# A nanobody against a PIN-domain protein

The surface covered by the starting nanobody was mostly helical, with hydrophobic side chains set among glutamates and basic residues. It belonged to a putative nucleic-acid-binding PIN-domain protein from the Rhizobium/Agrobacterium group.

Target: MIIFDTNVLLRASLDDDSRQSRIAQKYLAEADQIVIPLYAFCEFVWVMSRSYKLRRETVVSSVLRLTNAGNVICNEEAVEAGLAFFAEGGDFADGVIEFEGRKLGGDTFATFDKEAASIIRAKGRDCLLLDAN

Starting nanobody: QVQLQESGGGLVQPGGSLRLSCAASGSSISNYIVGWYRQVPGKERELVATIFSDGSTLFADSARGRFTISRGNAKNTVYLQMNNLKPEDTAVYYCWSYRMGSGRRETWGQGTQVTVSS

In silico complex, binder last:
């Protein structure tokens, strides 16, 4: 089983006709099984949305194309949690963090980020907004 | 296995509205990610709208403010309400679903034509 780092994942998804892009796409298409860790997805989404300034729907479509690949293994529930957060305008990683925390028995997300708190509360979950002045 | 059937497409004037339906059979789609893609001949399908299992929604920039997506739980159906339609919205619209977990993860409908023309 092959583990993709974030850069390999970006080269496979951006299809920029580079040598690295063609190599990454070949491995994605032909490898028996590929593992994509949650942290790689978090970096992937951040780079695509903030560095490449891709539209949210393009980023979501790219993530779902990867998770739908028959040879890709990932934590799909955590990825969906990140995508749902991202869809509401939040940070993908915060959705993943809050999901993972709940799986470990946490029930209250603590954050300094007003937008993250708003998103979590709109989903009906407890959130402690720190430094709320 | 879930199966998806789109309906509600047709010919409409610019500025008009259509409501697309995606009826699911075989399994409940309440916990699925469900979306709408559209395709113009010779181009790849593009994401238009998505509704996540928790009810969160996402729209392409071209659709934001004009389209809404919702679930009809009692009818196992997802709706795409399209308002203020423009000629560039002309495409075949596909319902798409994604099931988490094992087995076949995505399912596509057969498509419904939307034509916006004066």
């Amino acid at each position: 089983m092959i583990i993709f780092d974030t850069n390999v994942l970006l080269r496979a998804s951006l299809d920029d006709d580079s040598r690295q892009s063609r190599i990454a796409q070949k491995y994605l298409a032909e490898a028996d099984q590929i593992v994509i860790p949650l942290y790689a997805f978090c970096e992937f989404v951040w780079v695509m949305s903030r560095s490449y300034k891709l539209r949210r729907e393009t980023v979501v479509s790219s993530v779902l194309r990867l998770t739908n690949a028959g040879n890709v293994i990932c934590n799909e529930e955590a990825v969906e949690a990140g995508l749902a957060f991202f869809a509401e305008g939040g940070d993908f990683a915060d959705g993943v963090i809050e999901f993972e925390g709940r799986k470990l028995g946490g029930d209250t997300f603590a954050t300094f980020d007003k937008e993250a708190a708003s998103i979590i509360r709109a989903k009906g979950r407890d959130c402690l907004l720190l430094d709320a002045n | 296995q879930v199966q998806l059937q789109e309906s509600g497409g047709g010919l409409v004037q610019p500025g008009g509205s259509l409501r697309l339906s995606c009826a699911a059979s075989g399994s409940s789609i309440s916990n699925y990610i469900v979306g709408w893609y559209r395709q113009v001949p010779g181009k790849e399908r593009e994401l238009v709208a998505t509704i996540f299992s928790d009810g969160s929604t996402l729209f392409a920039d071209s659709a934001r403010g004009r389209f809404t997506i919702s679930r009809g739980n009692a009818k196992n159906t997802v709706y795409l309400q399209m308002n203020n339609l423009k000629p560039e919205d002309t495409a075949v619209y596909y319902c798409w679903s994604y099931r988490m977990g094992s087995g076949r993860r995505e399912t596509w409908g057969q498509g419904t034509q939307v034509t916006v023309s004066s």

All structures and binding effects here came from prediction, not from experiment. Numbering runs sequentially along each chain rather than by an antibody scheme. Each variant was built on the best design so far, called the parent.

## F59S

With F59S in place, predicted binding rose sharply, and this variant became the parent. In CDR2, the phenylalanine had only grazed target E57, and the serine only grazed target R56. Binder L47 gained packing against target V60 and S61, while binder L58 lost V60. Removing the ring may have let the neighbouring framework settle closer.

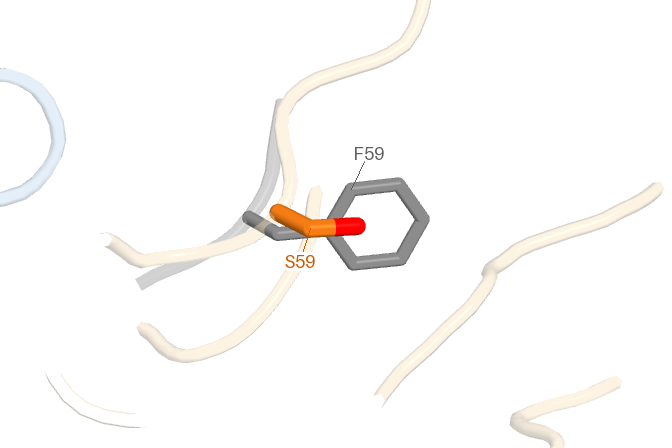
F59S, with no target residue near enough to draw; close-ups show old side chains in gray, new ones in orange and target residues in blue. These views use one predicted model apiece and draw its polar contacts as dashes; a bond that most other predictions lack is treated as absent in the text.

## F52L + R105G

The F52L + R105G variant was predicted to be a much looser binder than the parent. In CDR2, F52 had rested on target L83, A84 and A87, whereas R105 in CDR3 only brushed target N68. The variant could not be placed confidently, and either substitution might have been responsible.

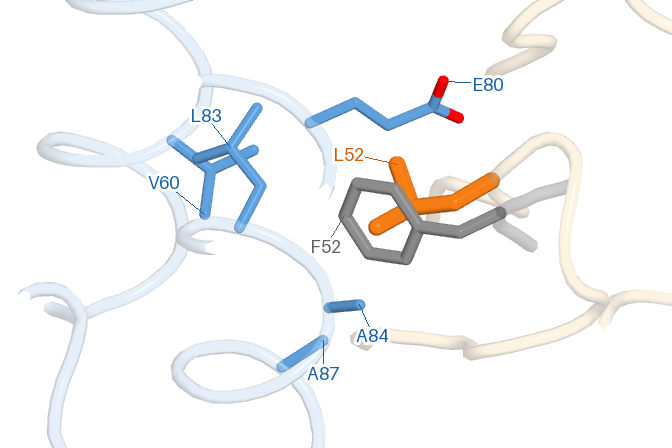
F52L beside target V60, E80, L83, A84 and A87.

## I33W

Following I33W, the nanobody was predicted to bind far more weakly. The CDR1 isoleucine had packed against target E80, and no reliable complex emerged with tryptophan. The larger ring may have been hard to accommodate in this particular parent.

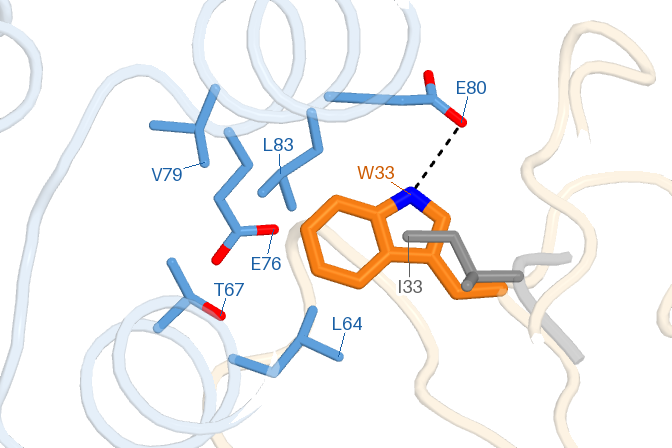
I33W among target L64, T67, E76, V79, E80 and L83.

## R105G

In the R105G variant, the modelled interaction was greatly weakened. Both residues merely skimmed target N68, and binder S56 even gained a hydrogen bond to target E88, so the contacts did not explain the loss. Glycine may have made CDR3 too flexible.

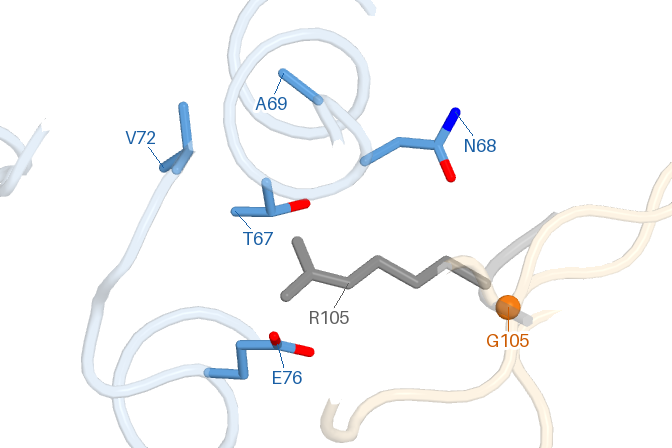
R105G near target T67, N68, A69, V72 and E76.

## L58Y

With L58Y in place, predicted binding fell steeply. The CDR2 leucine had lain against target R56, E57 and A87, and the variant had no dependable binding geometry. Burying a hydroxyl without a partner is costly, which may have counted against tyrosine.

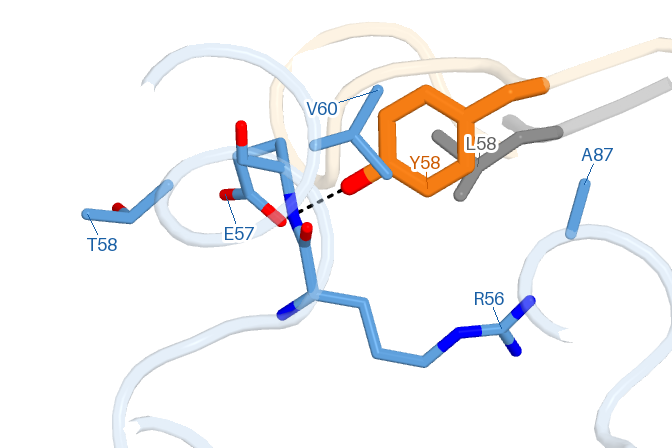
L58Y beside target R56, E57, T58, V60 and A87.

## F52L + R105S

Pairing F52L with R105S gave a much looser predicted binder, with no trustworthy complex. Serine in place of glycine at 105 thus did not rescue the pair. Poorer coverage of target L83, A84 and A87 by leucine was plausible, but F52L was never tested alone.

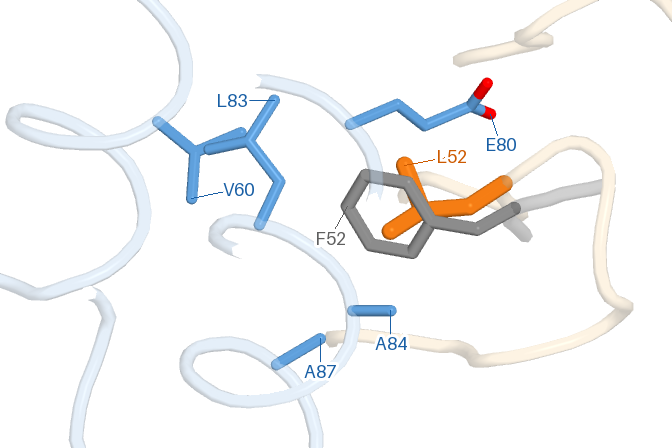
F52L facing target V60, E80, L83, A84 and A87.

## L58F + R104K

Following L58F + R104K, the nanobody was predicted to bind more strongly, and both substitutions were carried forward. F58 kept the leucine's contacts and added target V60, offering a ring without tyrosine's hydroxyl. In CDR3, R104 had made no steady contact, but K104 packed on target E76 and hydrogen-bonded to the backbone of target T67, A69 and V72. A compact ammonium group suits such a cluster of carbonyls at a helix end.

Binder E46 also gained a salt bridge with target R55, while binder L47, F52 and S56 each lost some packing. The credit could not be divided between the two substitutions.

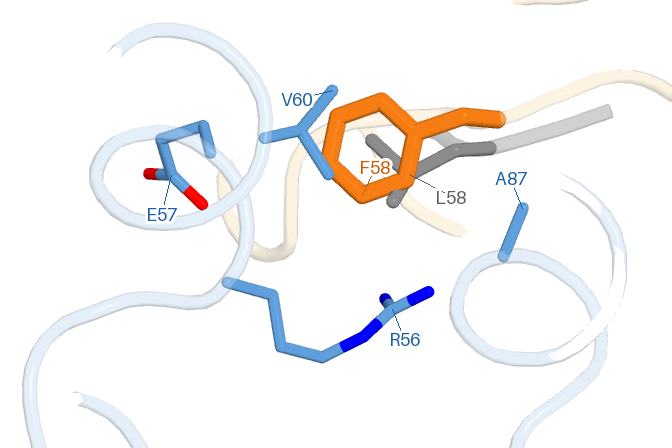
L58F against target R56, E57, V60 and A87.

## G101P

In the G101P variant, the predicted interaction was weakened. The CDR3 glycine had formed a backbone hydrogen bond with target E76, whereas proline, which has no amide hydrogen, packed on target E77 instead. That lost bond probably contributed, and binder D61 also lost its backbone bond to target E57.

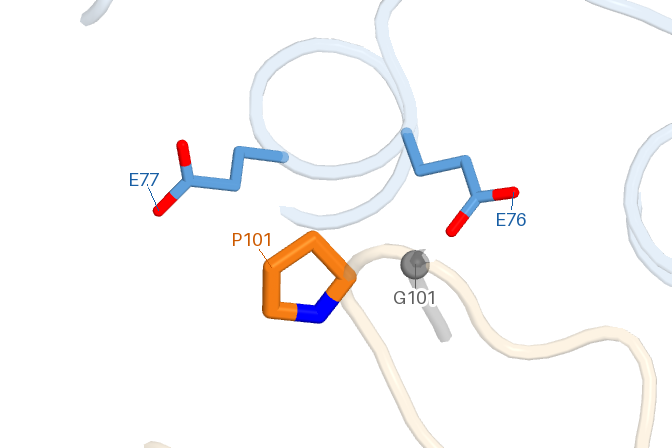
G101P near target E76 and E77.

## S53N + Y98F + K104I

With S53N + Y98F + K104I in place, predicted binding dropped sharply, and the model found no convincing complex. S53 in CDR2 had hydrogen-bonded to target E80, and Y98 in CDR3 to target E76 and the T67 backbone. Phenylalanine lacked the hydroxyl, and isoleucine could not reproduce the bonds of K104. Lost polar contacts were a likely cause, though no single substitution could be blamed.

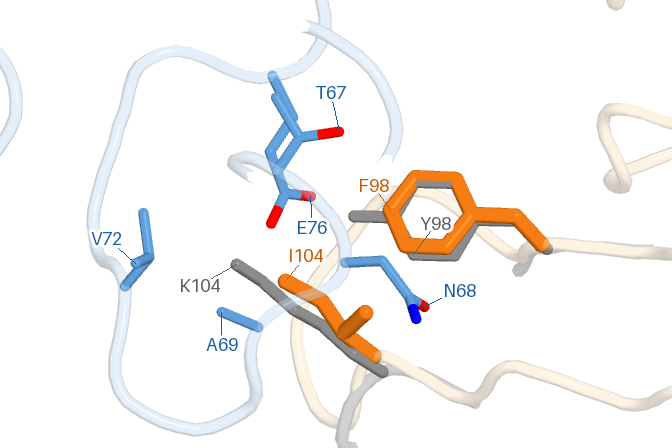
Y98F and K104I beside target T67, N68, A69, V72 and E76.

## S53P

The S53P variant was computed to be a far looser binder than the parent. Serine had bonded to target E80 through both backbone and side chain, while proline only packed against it. Binder Y98 also lost its bond to target E76. The E80 carboxylate apparently needed hydrogen-bond donors here, and proline supplied none.

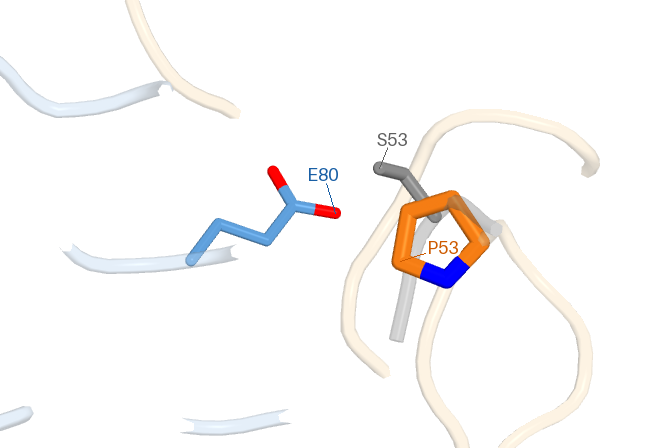
S53P next to target E80.

## D54L + K104R

Following D54L + K104R, the nanobody was expected to bind much more weakly, and its position was uncertain. Leucine removed the CDR2 charge that had paired with target K123. Arginine kept the charge at 104, but its broad guanidinium may have fitted the backbone carbonyls less well than lysine. The two effects were not separated.

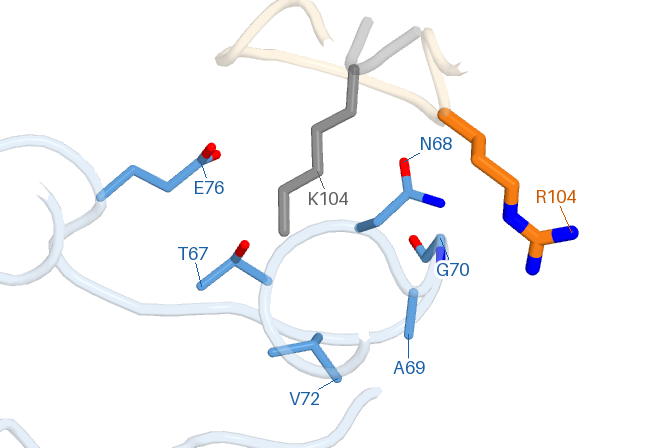
K104R near target T67, N68, A69, G70, V72 and E76.

## F58V

In the F58V variant, the computed interaction was severely weakened, leaving no reliable complex. The ring had spanned target R56, E57, V60 and A87. Valine, shorter than either leucine or phenylalanine, probably could not reach across this patch.

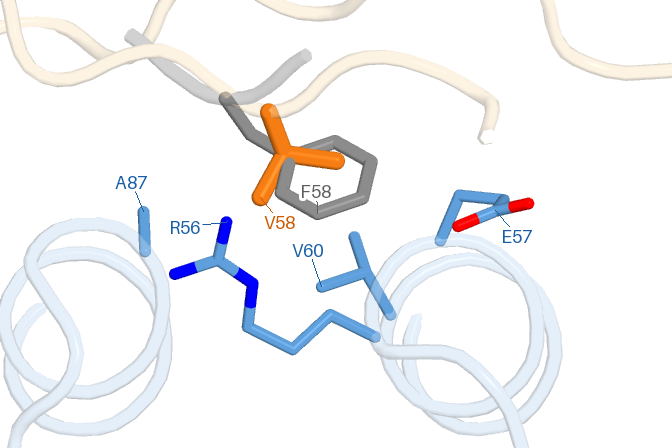
F58V beside target R56, E57, V60 and A87.

## Y32N + I33W + R105E

With Y32N + I33W + R105E in place, predicted binding rose, and this variant became the parent. Where isoleucine had touched only target E80, W33 packed on target L64, T67 and E80 and hydrogen-bonded to E80. Position 32 in CDR1 made no steady contact before or after, and E105 gave up the arginine's faint touch on target N68. Binder L47 gained target L64, while binder D54 and S56 lost their bonds to target K123, and F52 lost target A84.

I33W alone had scored poorly in an earlier parent, so the ring's fit seemingly depended on its surroundings. Either accompanying substitution, or the inherited L58F + R104K, could have made the difference.

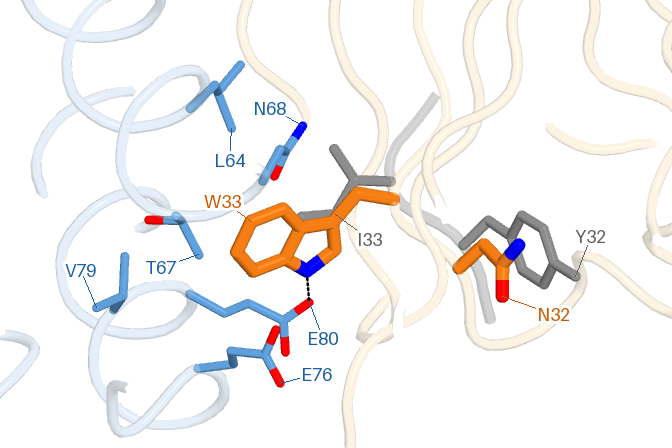
I33W and Y32N near target L64, T67, N68, E76, V79 and E80.

## S102A

The S102A variant was predicted to bind about as tightly as the parent, which was retained. Neither residue at this CDR3 position made steady contact with the target, so the hydroxyl appeared dispensable.

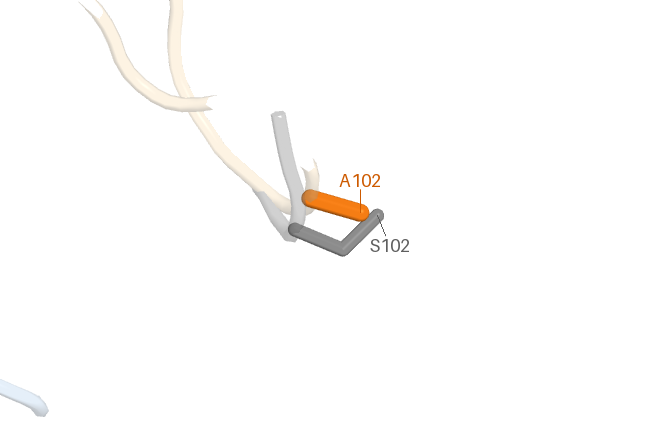
S102A, with no target residue close enough to be shown.

## F52G + Y98H + K104R

Following F52G + Y98H + K104R, the nanobody was predicted to bind far more weakly, without a credible complex. Glycine removed the ring that had packed on target E80 and L83. Histidine shortened the side chain linking target T67 and E76, and arginine replaced the lysine bonded to the target backbone. Any of these could have contributed.

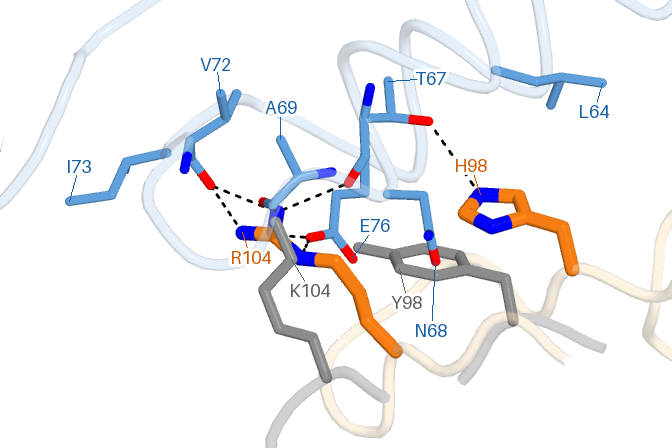
K104R and Y98H beside target L64, T67, N68, A69, V72, I73 and E76.

## What the predictions favored

The best design carried Y32N + I33W + L58F + F59S + R104K + R105E. Its modelled interface was confident, and its predicted binding was far better than at the start.

Final nanobody: QVQLQESGGGLVQPGGSLRLSCAASGSSISNNWVGWYRQVPGKERELVATIFSDGSTFSADSARGRFTISRGNAKNTVYLQMNNLKPEDTAVYYCWSYRMGSGKEETWGQGTQVTVSS

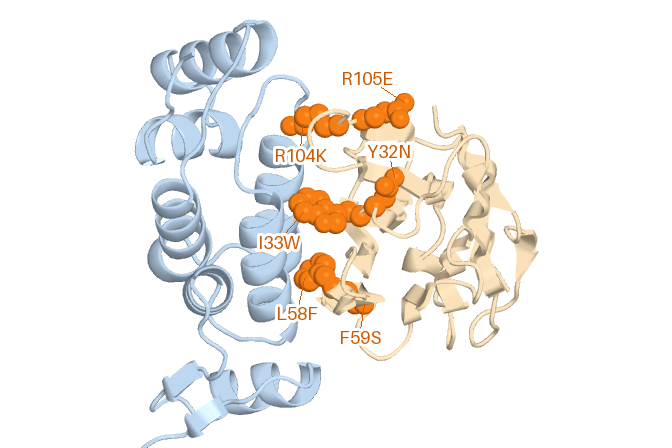
The whole final complex, with the target pale blue, the binder pale orange and side chains that differ from the start as orange spheres.

The predictions favored large nonpolar side chains across the helices: binder F58 over target V60 and A87, F52 over target L83, and L47 and W96 against target L64. Tryptophan at 33 joined this packing, but was favored only alongside other substitutions. A small serine was preferred to phenylalanine at 59.

The polar sites called for hydrogen-bond donors: binder S53 for target E80, Y98 and the G101 backbone for target E76, and K104 for the backbone of target T67, A69 and V72. Support for F52, Y98 and K104 came only from combined substitutions, and the salt bridge to target K123 appeared expendable. The clearest choices to avoid were proline at 53 or 101, tyrosine or valine at 58, and glycine at 105.